# A nanobody against ATP synthase subunit delta

The starting design is a 122-residue nanobody that lies across helices and adjoining loops of ATP synthase subunit delta from Bacillus thuringiensis. None of these binders has been made or assayed, so structures and binding effects alike are predictions.

Target sequence: MSNGIVAKRYAVALFKIAKEKHVLEMFEEELRLVQNVYEKNGELHSFLTQPNISKEQKKTFLANVFGSVSESILNTLYILIDNKRIDILSDIANEYVVLANEERNVADATVYSTRLLSEEEKLNIAEAFAKRTGKDAIRVKNVVDEDLLGGIKVRIGNRIYDGSLQGKLARIQRELMKNR

Starting binder: QVQLVESGGGLVQPGGSLRLSCAASGRTSLLFNIQAMAWFRQAPGQGLEAVATINIIRGTTYYADSVKGRFTISRDNSKNTLYLQMNSLRAEDTAVYYCAAFVRLDTFDVYWGQGTLVTVSS

Numbering runs sequentially along each chain, with no antibody scheme. The binder's CDR3 loop covers target L33, V37, L44, V65 and F66, while CDR2 meets target Q57, T60 and N64. CDR1 touches target V65, and the framework rests against a patch that includes target L44, F47 and F61. Each trial edits the running best, initially this design.

## CDR3 and CDR2 on the target surface

Trial 1 is V110->T, at a CDR3 valine that rests against target V37 and N41. This variant is predicted to bind far less tightly than the running best. It has no reliable placement on the target, so its contacts cannot be read. Threonine is close to valine in shape but replaces a methyl with a hydroxyl, which suggests that this spot needs a nonpolar group.

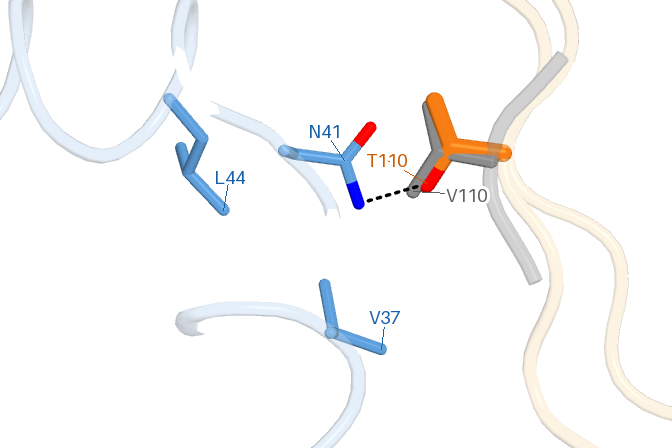
V110->T near target V37, N41 and L44, with the old side chain in gray, the new one in orange and target residues in blue. Dashes in these pictures mark polar contacts in a single prediction; the description keeps to bonds found in a majority of the models.

Trial 2 is R58->K, at a CDR2 arginine with no persistent target contact. Relative to the running best, the edit makes the predicted interaction stronger, and it is carried forward. The lysine only grazes target G67. Elsewhere, binder N55 gains a backbone hydrogen bond to target N64, binder Y62 meets target F61, and binder D65 meets target Q57. The loop may settle differently, but the lysine's own contact does not explain the gain.

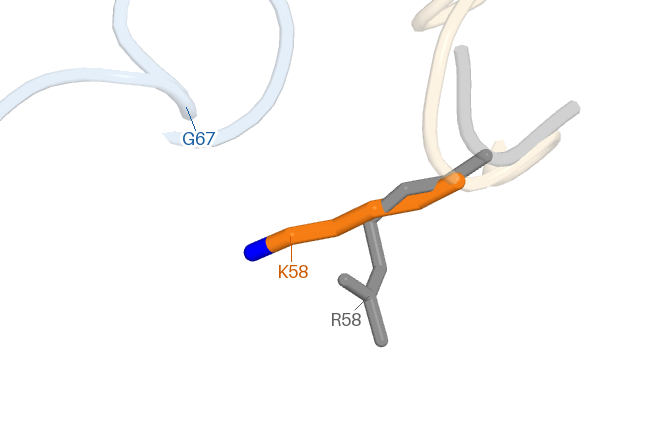
R58->K beside target G67.

Trial 3 is F102->L, at a CDR3 phenylalanine lying against target L44 and V65. Computed affinity following the edit turns out much lower. No dependable bound arrangement emerges. Leucine is also hydrophobic, so the likely loss is the size and flat shape of the ring.

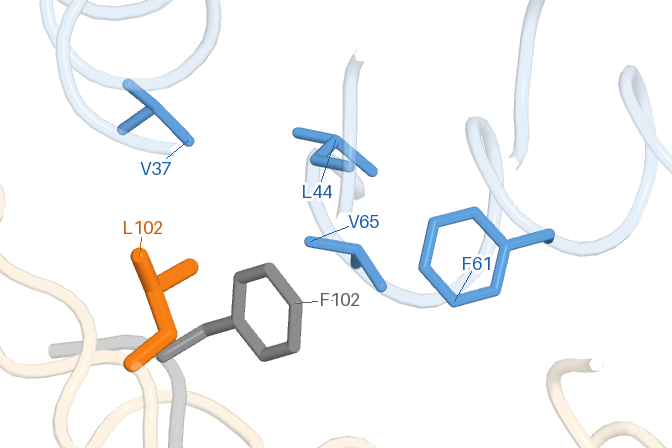
F102->L among target V37, L44, F61 and V65.

Trial 4 is I56->L + D106->G + F108->M. In CDR2, I56 has no lasting target contact. In CDR3, D106 brushes target L33, while F108 covers target L33, V37 and F66 and makes a backbone hydrogen bond to target N36. If these edits are introduced, binding is expected to improve greatly, and all three are kept.

M108 retains the phenylalanine's contacts, and neither L56 nor G106 steadily touches the target. Binder K58 gains a hydrogen bond to the backbone of target G67, and binder T60 and Y62 add contacts with target N64, although binder R104 loses its bond to the backbone of target S68. Flexible methionine may fit better, or glycine may relax the loop, but no edit can be credited alone.

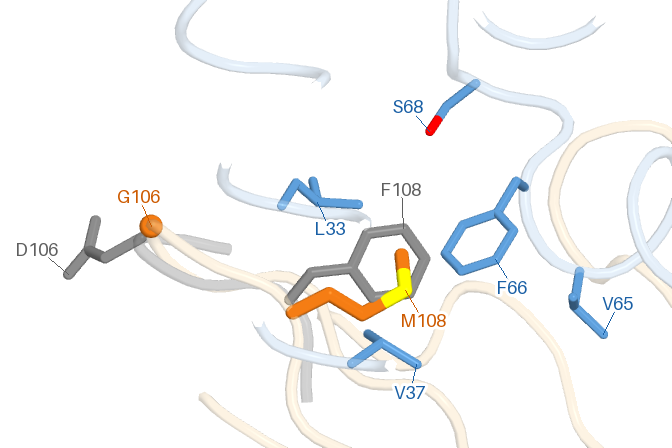
F108->M and D106->G with target L33, V37, V65, F66 and S68.

## Around target N64 to S68, and across to V37

Trial 5 is K58->S, at the lysine now hydrogen-bonded to the backbone of target G67. Placed in the running best, the edit leaves predicted binding about where it was, and lysine stays. Serine makes no steady contact, binder T107 loses a hydrogen bond to target N36, and binder W112 loses contact with target E43. The lysine's bond apparently contributes little, perhaps because water can replace it.

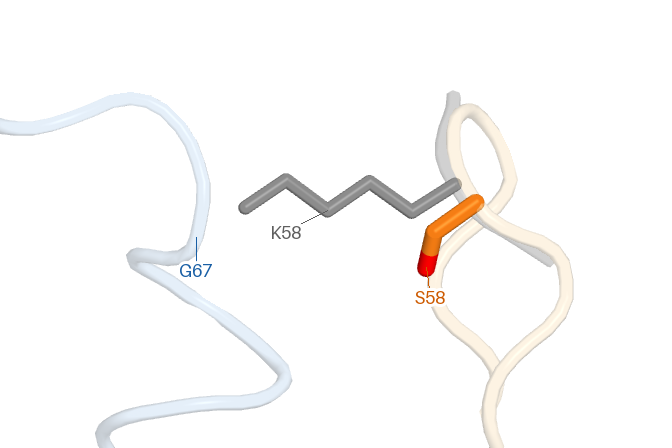
K58->S beside target G67.

Trial 6 is T53->W + M108->V + V110->Q. T53, in CDR2, touches target F61 and V65 and hydrogen-bonds to target N64. M108 covers target L33, V37 and F66, and V110 meets target V37 and N41. The variant is modelled as binding far less tightly than the running best, and its position on the target is uncertain. Tryptophan may crowd the interface, valine may not reach far enough, and glutamine adds polarity where threonine fares poorly. These effects cannot be separated.

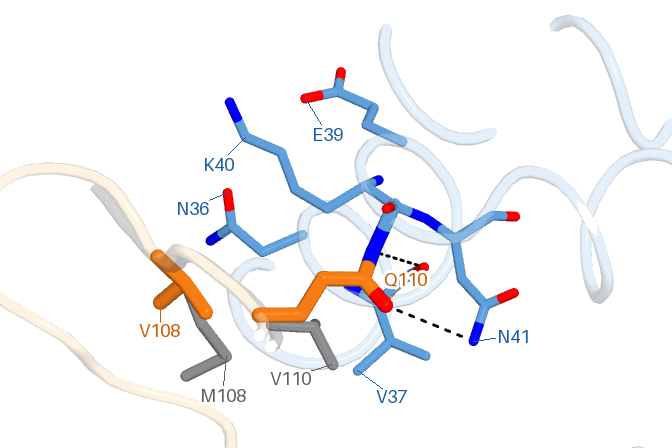
V110->Q and M108->V, with the old binder laid onto the new pose, near target N36, V37, E39, K40 and N41.

Trial 7 is R104->W, at a CDR3 arginine that lies on target L33 and hydrogen-bonds to target S68. Relative to the running best, the edit makes the computed interaction much weaker. Tryptophan touches target L33, S68 and V69 but lacks the hydrogen bond. Binder Q35 now bonds to target S68, and CDR2 contacts with target N64 are rearranged. Nonpolar bulk seems a poor substitute for arginine's charged, hydrogen-bonding tip.

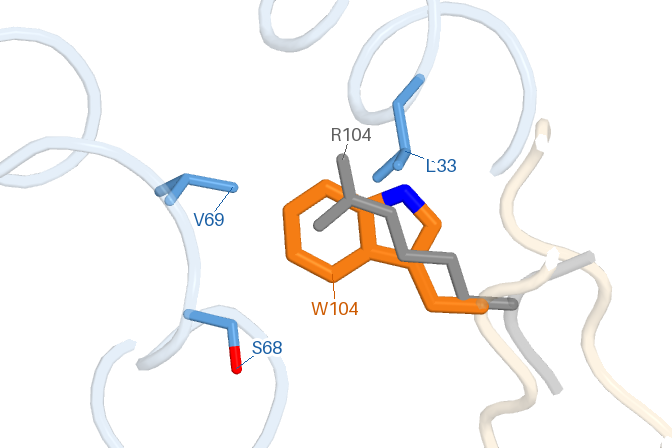
R104->W with target L33, S68 and V69.

Trial 8 is N55->S, at a CDR2 asparagine hydrogen-bonded to target N64. Predicted affinity following the edit turns out higher, and serine joins the running best. It sits against target N64 without the asparagine's bonds. Binder I57 now reaches target G67 and S68, and binder Q35 bonds to target S68, while binder K58 loses its bond to target G67 and binder T60 its backbone bond to target N64. A smaller side chain plausibly lets the neighboring surfaces fit together better, outweighing the lost hydrogen bonds.

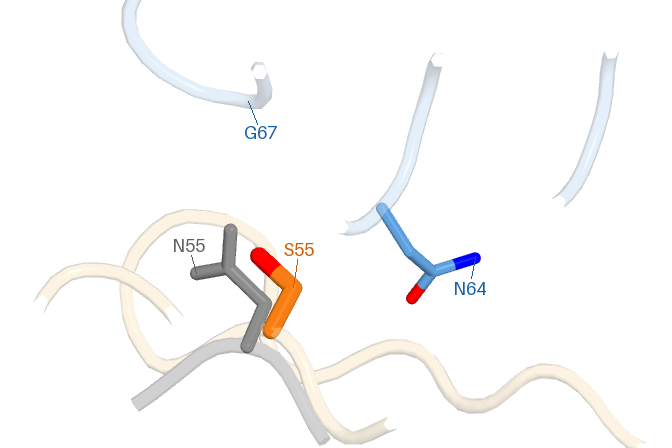
N55->S with target N64 and G67.

Trial 9 is F102->L + M108->Q + D109->Y, all in CDR3. F102 contacts target L44 and V65, M108 covers target L33, V37 and F66, and D109 hydrogen-bonds to target N36. If these edits are introduced, binding is expected to weaken sharply. The resulting complex is too uncertain to interpret. F102->L is damaging alone in trial 3 and could account for this, so little can be said of the other two edits.

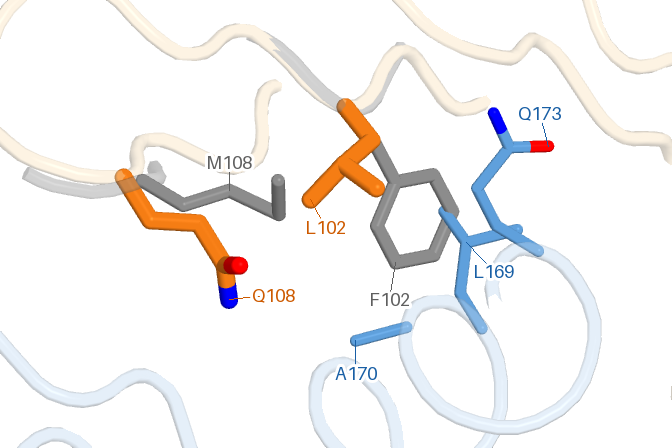
M108->Q and F102->L, with the old binder laid onto the new pose, near target L169, A170 and Q173.

## CDR2 along the target's Q57 to N64 helix

Trial 10 is K58->R, restoring arginine where lysine now rests against target G67. Placed in the running best, the edit leaves modelled binding about the same, so lysine remains. Arginine also touches target G67. Binder S55 gains a bond to the backbone of target N64, while binder Q35 and Y62 let go of target S68 and F61, respectively. The advantage of lysine in trial 2 seems to depend on the surrounding sequence.

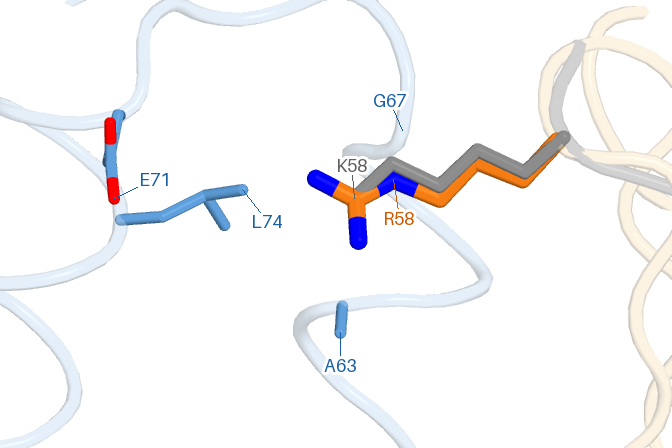
K58->R with target A63, G67, E71 and L74.

Trial 11 is S55->Q, at the serine lying against target N64. This variant is predicted to bind much less tightly than the running best. Glutamine still touches target N64, and some contacts form elsewhere, but binder I57 parts from target G67, binder Q35 from target S68, and binder T53 from target F61. Serine outperforms both asparagine and glutamine here, which points to limited room.

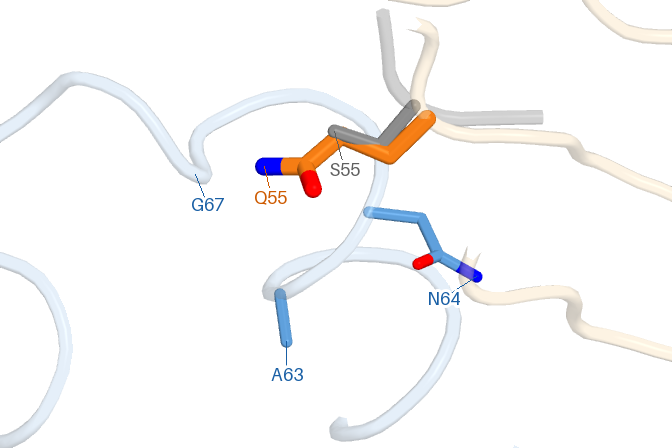
S55->Q with target A63, N64 and G67.

Trial 12 is Y62->L + M108->V + V110->N. Y62, in CDR2, spreads over target Q57, T60, F61 and N64 and hydrogen-bonds to that glutamine, while M108 and V110 both touch target V37. Relative to the running best, the edits make the predicted interaction far weaker. No trustworthy pose is found. Removing the ring, shortening position 108 and making position 110 polar could each cost nonpolar packing.

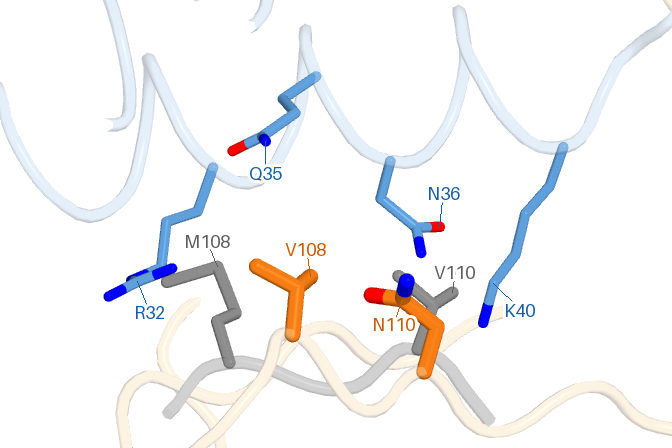
M108->V and V110->N, with the old binder laid onto the new pose, near target R32, Q35, N36 and K40.

Trial 13 is K58->M + T61->N + Y62->T, all in CDR2. K58 touches target G67, T61 skims target N64, and Y62 spans the target helix from Q57 to N64. Computed affinity turns out far lower. M58 and N61 keep the old contacts, but T62 reaches only target T60 and N64, losing target Q57 and F61. Among other shifts, binder I57 leaves target G67 and S68. The missing aromatic ring is a plausible cause, although it is not tested alone.

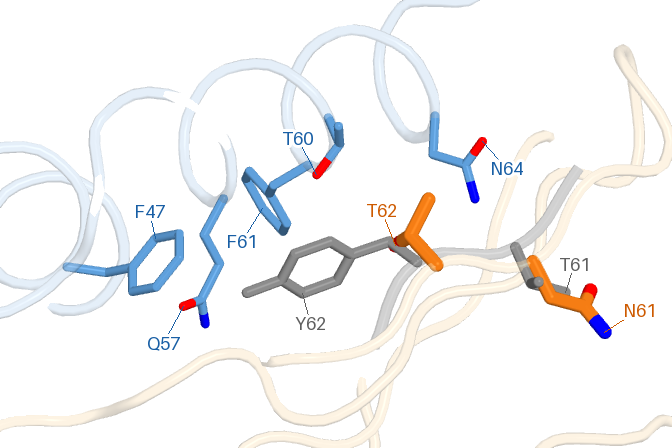
Y62->T and T61->N with target F47, Q57, T60, F61 and N64.

## CDR1 and CDR3 near target E29 and V65

Trial 14 is F32->D + T60->S + R104->L. F32, in CDR1, has no regular target contact, and binder T60, in CDR2, hydrogen-bonds to target N64. In the running best, R104 forms a salt bridge with target E29, lies on target L33, and bonds to the side chain and backbone of target S68. If these edits are introduced, binding is expected to weaken greatly.

Binder S60 keeps the bond to target N64, whereas L104 retains only the contact with target L33. Losing arginine's polar interactions is a likely cause, although aspartate at position 32 might also disturb CDR1.

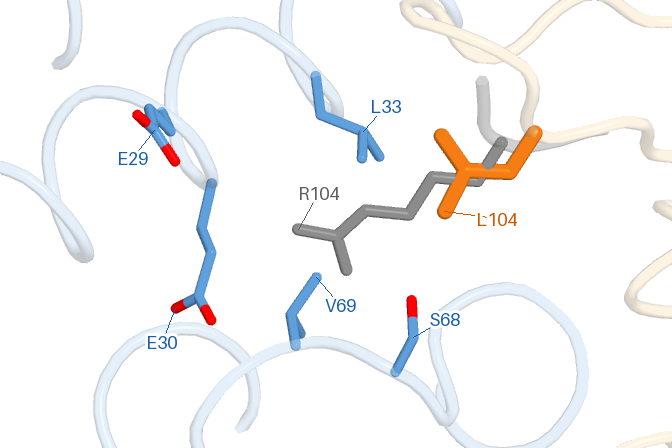
R104->L with target E29, E30, L33, S68 and V69.

Trial 15 is A36->I, at a CDR1 alanine set against target V65. Placed in the running best, the edit shifts predicted binding very unfavorably. The binder can no longer be positioned with confidence. Alanine's methyl probably fills the available space, so a branched side chain would clash despite being hydrophobic.

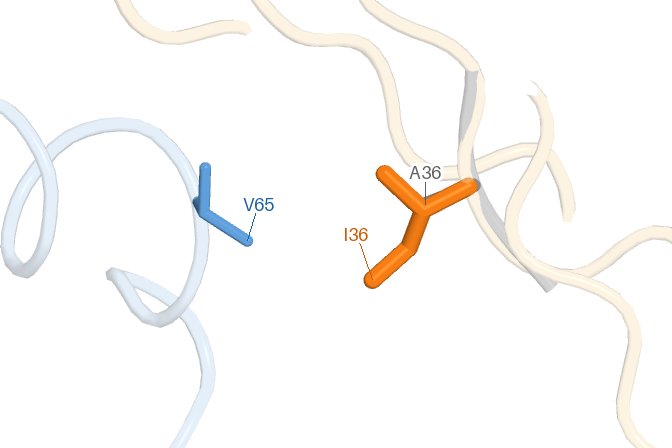
A36->I, with the old binder laid onto the new pose, near target V65.

Trial 16 is R104->Q, at the arginine that engages target E29, L33 and S68. This variant is computed to bind far less tightly than the running best. Glutamine keeps the contact with target L33 and a hydrogen bond to target S68, but loses the salt bridge and the bond to that serine's backbone. Binder Q35, A36 and S55 also lose contacts. Together with tryptophan and leucine, this suggests that the site favors arginine's reach and positive charge.

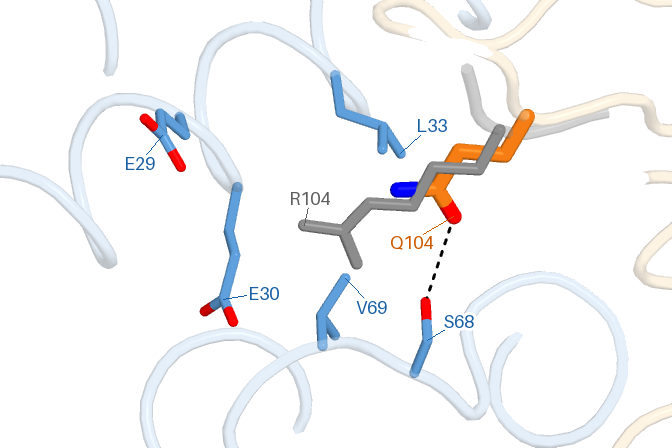
R104->Q with target E29, E30, L33, S68 and V69.

## The whole interface

The overall best is the design from trial 8, carrying N55->S + I56->L + R58->K + D106->G + F108->M. It is predicted to bind far more tightly than the start, and its interface is modelled with confidence.

Final binder: QVQLVESGGGLVQPGGSLRLSCAASGRTSLLFNIQAMAWFRQAPGQGLEAVATISLIKGTTYYADSVKGRFTISRDNSKNTLYLQMNSLRAEDTAVYYCAAFVRLGTMDVYWGQGTLVTVSS

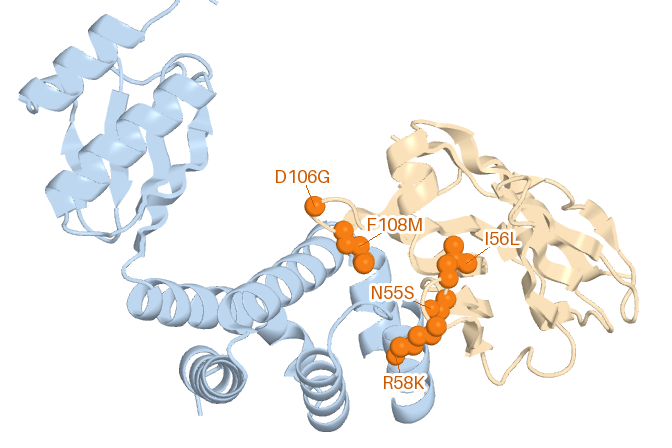
The final complex, with the target in pale blue, the binder in pale orange and side chains that differ from the start as orange spheres.

The predictions favor a binder that covers the target's hydrophobic surface at L33, V37, L44, F61, V65 and F66 with closely fitted side chains. On the binder, that means an aromatic ring at 102, nonpolar valine at 110 and small alanine at 36. Methionine at 108 and tyrosine at 62 also appear suitable, though the evidence comes only from combined edits. Framework residues F40, L48, A50 and W112 add contacts but are never varied.

Around this core, the predictions favor a small serine at binder position 55, next to target N64, and arginine at 104, between target E29 and S68. Binder position 58 is more tolerant, with serine and arginine each matching lysine in later designs. The changes to avoid are added bulk at 36 or 55, polarity at 110, loss of the ring at 102 and probably 62, and a neutral side chain at 104.